Scientist: The target is mobilization protein MobL: MASYHLSAKAVSRSTGRSAVGAAAYRSGERLTNERDGVTHDYTRKGGVLSSFIVAPAGAEAWASDRSGLWNRAEAAEARKDAKVAREYELALPAELSAPEREALARQFAEAVVERFGVVADVALHAPHREGDQRNWHAHILTTTRAANENGLGAKTRVLDSPKTSGVEIEALRELWAKQVNAALERARETVRVDHRSFARRDAERGFDPRDRIRPPGCSPWPCRHGDRAAGSS

The starting binder is a nanobody, numbered sequentially along its chain: QVQLQESGGGLVQAGGSLRLSCAASGILLRNAVVAWYRQTPGKQRERIAIIRLGGAISYVDSVKGRFTISRDDAKNTMYLQMNSLIPEDTAVYYCNLRDIDAVPPEDFWGRGTQVTVSS

What is the site like?

Colleague: It spans helical target residues, including Glu114, Arg115, Phe116 and Lys178, and loops around Ala57, Gly117 and Glu149. All structures and binding effects here are predicted from modelled interfaces, not measured. The starting nanobody has no reliable placement on the target.

Scientist: The first step is V103L, in CDR3. Does binding go down?

Colleague: Yes, predicted binding goes down. Leucine adds a little hydrophobic bulk, but neither version docks convincingly, so no contacts explain the loss.

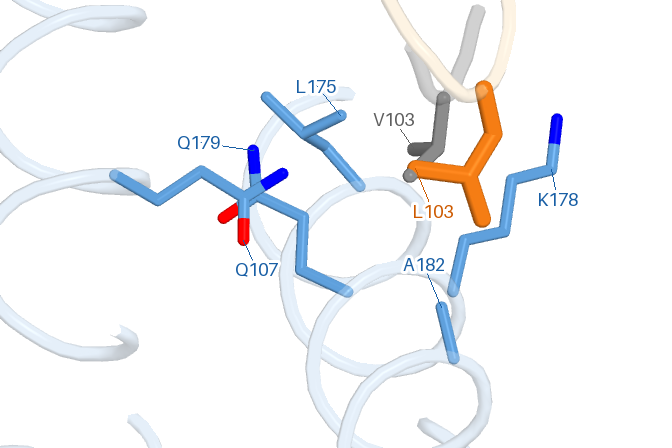
V103L near target Leu175, Lys178 and Gln179, with the old side chain gray, the new one orange and target residues blue. Each close-up shows one of several predicted models, with close polar atoms joined by dashes; the text goes by what most predictions agree on, which may be fewer bonds.

Scientist: Is the variant with L53D and G54Y in CDR2 and R98D in CDR3 a stronger binder?

Colleague: No, it is predicted to be weaker. It adds two acids and a large ring, but its placement is uncertain and no single edit can be blamed.

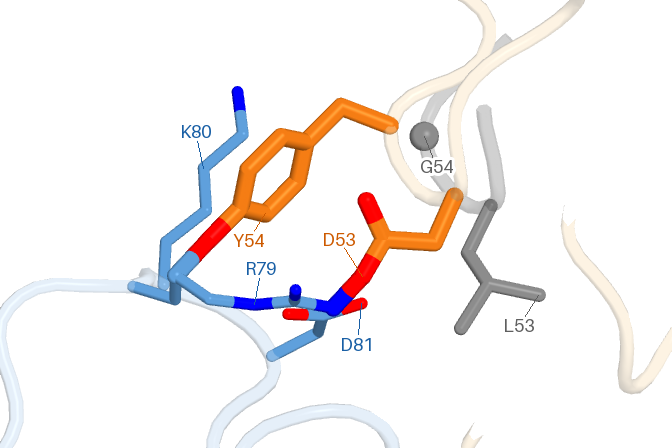
G54Y and L53D near target Arg79, Lys80 and Asp81, with the old binder laid onto the new pose.

Scientist: If we make I100S in CDR3, do we lose affinity?

Colleague: Yes, predicted affinity falls. A hydrophobic side chain becomes small and polar, with no dependable interface to show why that matters.

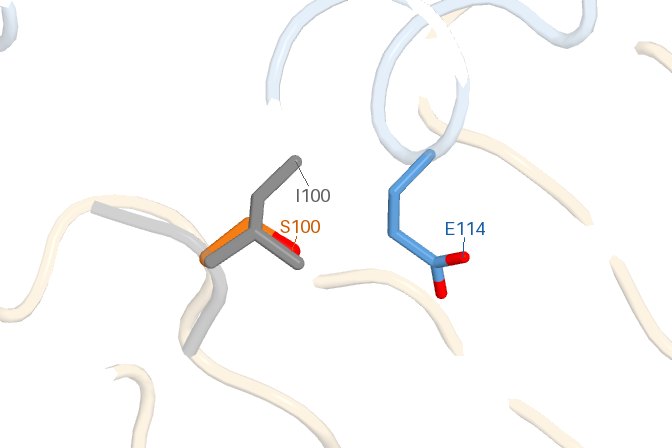
I100S near target Glu114, with the old binder overlaid on the new pose.

Scientist: Does binding drop after G54L?

Colleague: Yes, it drops in the prediction. Leucine makes CDR2 bulkier and less flexible, but the binder remains unplaced and the cause is unclear.

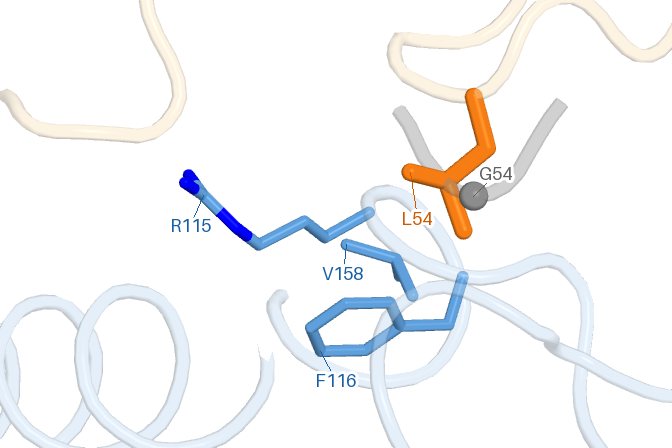
G54L near target Arg115, Phe116 and Val158.

Scientist: Does R98Y make a stronger binder?

Colleague: No, a weaker one is predicted. Trading this CDR3 charge for an aromatic ring still gives no trustworthy contacts. The starting sequence remains the working design.

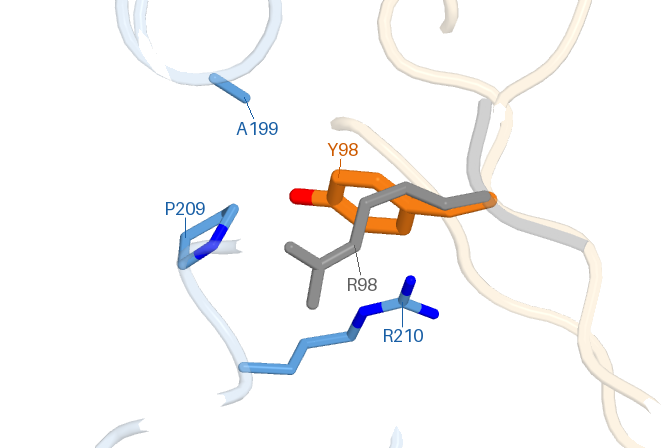
R98Y near target Ala199, Pro209 and Arg210, with the old binder superimposed on the new pose.

Scientist: Does R52H, in CDR2, cost us affinity?

Colleague: No, we gain predicted affinity, and the binder now has a defined position. His52 hydrogen-bonds to the backbone of target Glu114 and rests against Glu114, Phe116 and Gly117. A compact polar ring may fit this helix end better than a long, charged arginine. R52H enters the working design.

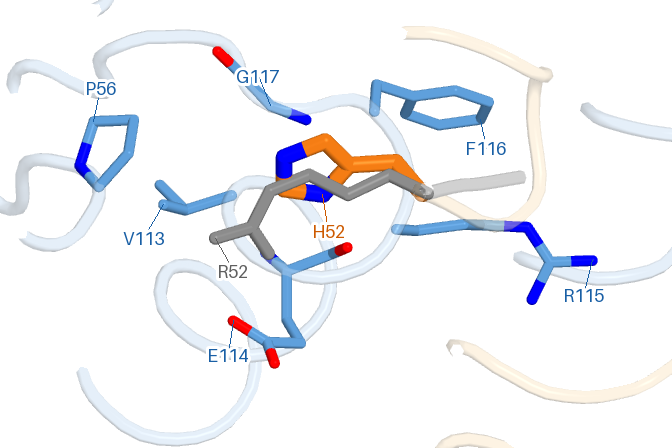
R52H near target Glu114, Phe116 and Gly117.

Scientist: After D101N in CDR3, does binding go down?

Colleague: No, predicted binding goes up greatly. Asp101 forms a salt bridge with target Arg115. Neutral Asn101 hydrogen-bonds to that arginine instead, and its backbone bonds to target Lys178. That extra anchor may help seat the loop, though it need not depend on the amide side chain. We keep D101N.

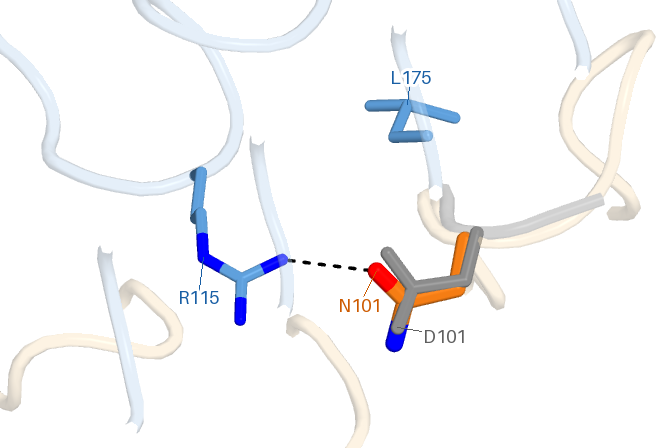
D101N near target Arg115 and Leu175.

Scientist: Is the reversal H52R a stronger binder now?

Colleague: No, it is modelled as weaker. Arginine keeps the bond to target Glu114's backbone and the packing against Phe116 and Gly117, and even adds a salt bridge to Glu114. However, it loses histidine's bond to the Gly117 backbone. Fit seems to matter more than charge pairing here, and His52 stays.

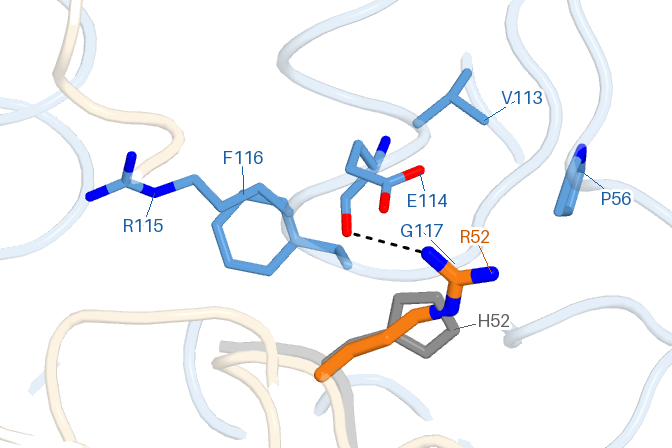
H52R near target Glu114, Phe116 and Gly117.

Scientist: If we combine N31R in CDR1 with I50T and G54A in CDR2, do we lose affinity?

Colleague: No, the predicted gain is large. Binder residue 31 has no lasting contact in either form, and Thr50 gives up Ile50's faint touch on target Glu114. Gly54 only grazes target Arg115, Phe116 and Val158, whereas Ala54 makes a backbone-to-backbone hydrogen bond with Arg115 and lies against Phe116.

Elsewhere, binder Arg47 meets target Ala57. His52 settles against target Glu114 and exchanges its bond to the Gly117 backbone for one to Val113's. Binder Asp61 also loses its contact with target Glu149, possibly easing repulsion between the acids. Alanine may steady the loop, but this step cannot separate the edits. All three join the working design.

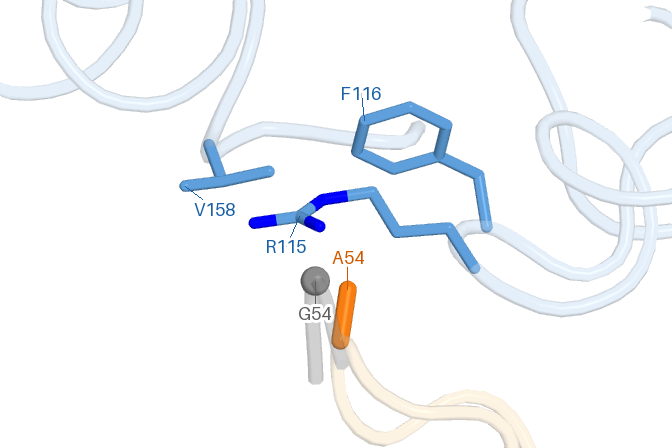
G54A near target Arg115, Phe116 and Val158.

Scientist: Does binding decline with S58Q in CDR2?

Colleague: Yes, predicted binding declines. Ser58 sits against target Asn148, while the longer glutamine lies against Pro56 and Ala147. Binder Val60 loses target Ala57, and binder Asp61 returns beside target Glu149. The extra length may shift the neighbouring framework unfavorably, so we keep serine.

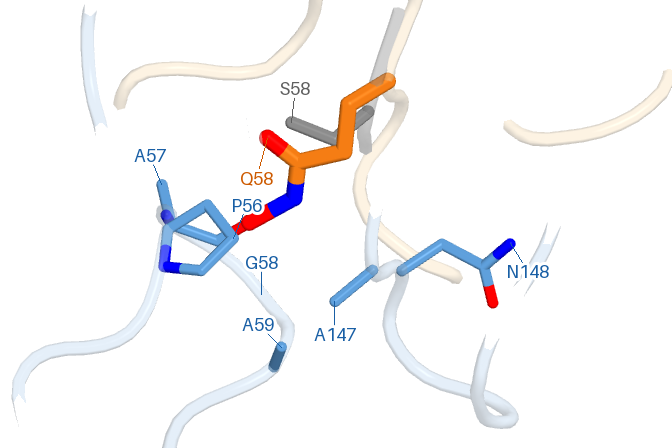
S58Q near target Pro56, Ala147 and Asn148.

Scientist: Is Y59S, next along CDR2, a stronger binder?

Colleague: No, it is expected to bind about as well. Tyrosine's packing against target Glu149 gives way to a hydrogen bond from serine to the same residue, plausibly an even trade. The working design keeps Tyr59.

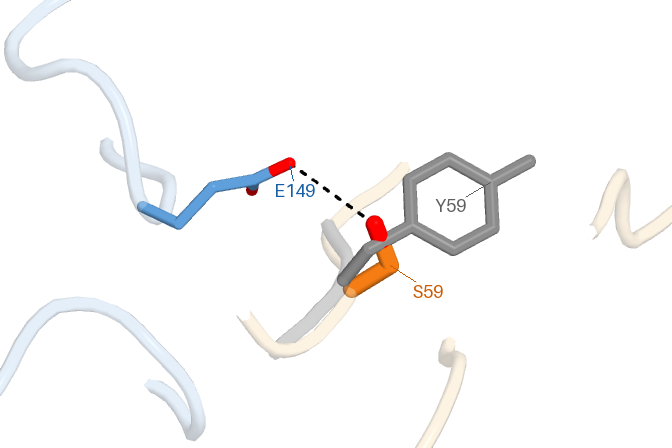
Y59S near target Glu149.

Scientist: Do we lose affinity with H52N, L53V and I100E together?

Colleague: Yes, predicted affinity falls sharply, and the binder can no longer be placed reliably. In the working design, His52 bonds to the backbone of target Val113 and Glu114, Leu53 pairs its backbone with target Glu114 and Arg115, and Ile100 rests on that same pair. The edits disturb this cluster from both CDR2 and CDR3. Glu100 might also repel target Glu114, but each edit's share is unknown. None is kept.

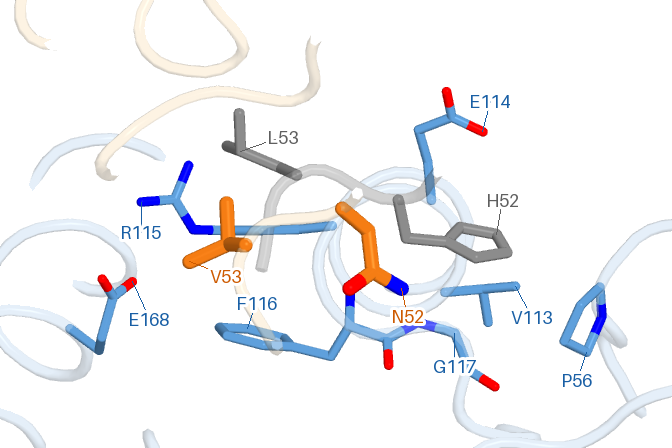
H52N and L53V near target Val113, Glu114, Arg115 and Phe116.

Scientist: Does binding go down after N101K?

Colleague: No, it stays about level in the prediction. Lysine keeps the hydrogen bond to target Lys178. That bond comes from the binder's backbone, which may explain why a long, positive side chain is tolerated. Asn101 stays.

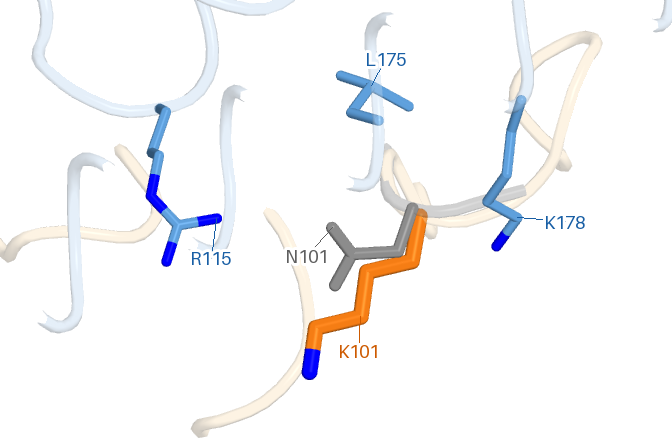
N101K near target Arg115, Leu175 and Lys178.

Scientist: Is the reversal N101D any stronger?

Colleague: No, its computed binding is about the same. Aspartate restores the salt bridge with target Arg115 and now also makes the backbone bond to Lys178, while binder Val60 loses target Ala57. Asparagine's large earlier advantage therefore does not carry over. Perhaps the intervening edits let either residue seat the loop, but the contacts don't settle it. The working design is unchanged.

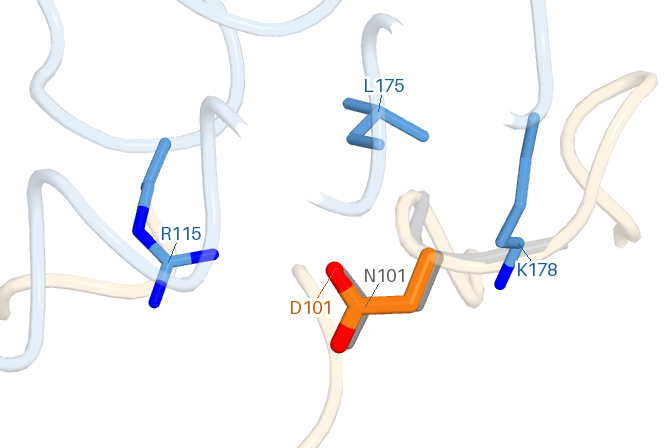
N101D near target Arg115, Leu175 and Lys178.

Scientist: If we make A54G, S58L and N101Q, is affinity lost?

Colleague: Yes, modelled affinity falls. Gly54 loses alanine's contacts with target Arg115 and Phe116 and merely brushes Val158. Leu58 still meets target Asn148. Gln101 keeps the bond to target Lys178 and adds bonds to Arg115 and the Ala171 backbone, while binder Arg98 gains packing against target Glu114.

However, binder Arg47 leaves target Ala57, His52 loses its bond to target Val113 and its packing against Glu114, and binder Asp61 nears target Glu149 again. The losses around CDR2 seem to outweigh the CDR3 gains, though no edit is isolated. We keep none.

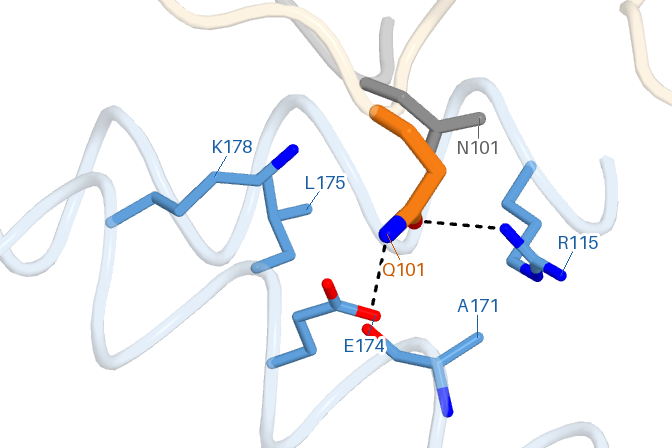
N101Q near target Arg115, Ala171 and Lys178.

Scientist: Does S58V alone give a stronger binder?

Colleague: No, it is predicted to be weaker. Valine touches target Asn148 as serine does, but His52's bond to target Val113 and Val60's contact with target Ala57 disappear. Binder Asp61 again approaches target Glu149. Even a modest branched side chain in place of serine appears to unsettle the surrounding interface, and Ser58 stays.

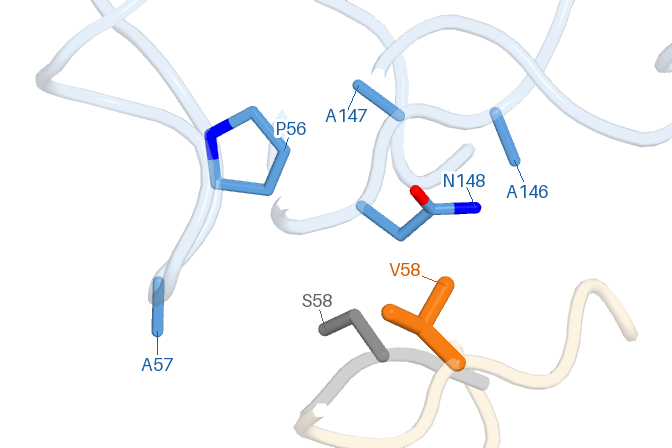
S58V near target Ala57, Ala147 and Asn148.

Scientist: Do L53G, A54V and S58W together cost affinity?

Colleague: Yes, the predicted loss is large. Gly53 keeps the backbone bond with target Arg115, but loses the one with Glu114 and leucine's packing against Arg115. Val54 retains alanine's contacts and adds packing against target Arg115 and Val158. Trp58 meets target Ala57 instead of Asn148.

Binder Arg47 and Val60 both lose target Ala57, His52 loses its bond to target Val113, and binder Asp61 sits near target Glu149. Removing leucine while adding bulk nearby may distort CDR2, but the effects cannot be separated. The working design stands.

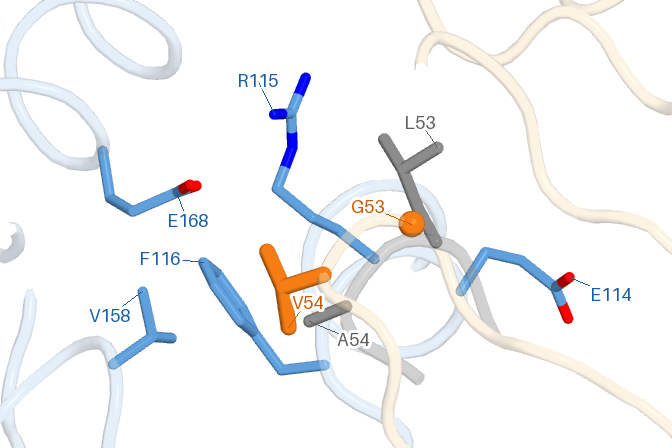
A54V and L53G near target Glu114, Arg115, Phe116 and Val158.

Scientist: Which design is best overall?

Colleague: The one carrying N31R, I50T, R52H, G54A and D101N. It has a confidently modelled interface and is predicted to bind far better than the start: QVQLQESGGGLVQAGGSLRLSCAASGILLRRAVVAWYRQTPGKQRERIATIHLAGAISYVDSVKGRFTISRDDAKNTMYLQMNSLIPEDTAVYYCNLRDINAVPPEDFWGRGTQVTVSS

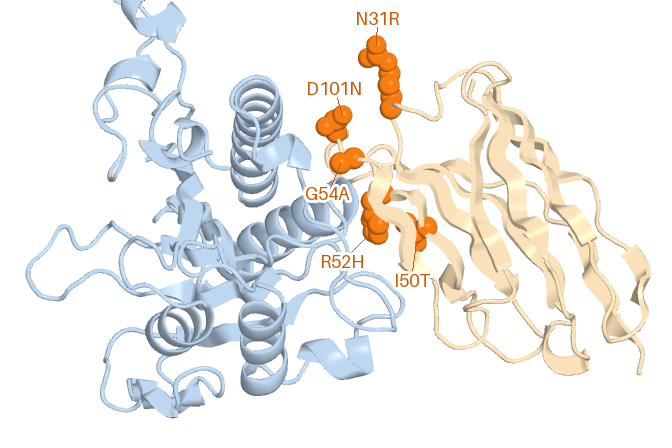
The whole final complex, with the target pale blue, the binder pale orange and side chains that differ from the start as orange spheres.

Scientist: What does this target want from a binder?

Colleague: The predictions favor a close fit of CDR2 against target Val113 to Gly117, built on hydrogen bonds to the target's backbone. That means a compact histidine at binder position 52, with hydrophobic Leu53 and small Ala54 beside it, although the support for those two comes from combined edits. Around target Glu114, binder Arg47 and Arg98 supply salt bridges, while Val33 and Ile100 supply nonpolar packing.

At the edges, binder Val103 rests on target Lys178 and Gln179, Val60 meets target Ala57, and Lys64 hydrogen-bonds to target Asn150. Small, polar serine is favored at binder position 58. Position 59 accepts tyrosine or serine, and position 101, bonding through its backbone, accepts asparagine, lysine or aspartate in the final setting.

The predictions disfavor replacing His52, enlarging Ser58, and arrangements that bring binder Asp61 beside target Glu149. They favor preserving the fit of CDR2 over adding a salt bridge or extra packing at its expense.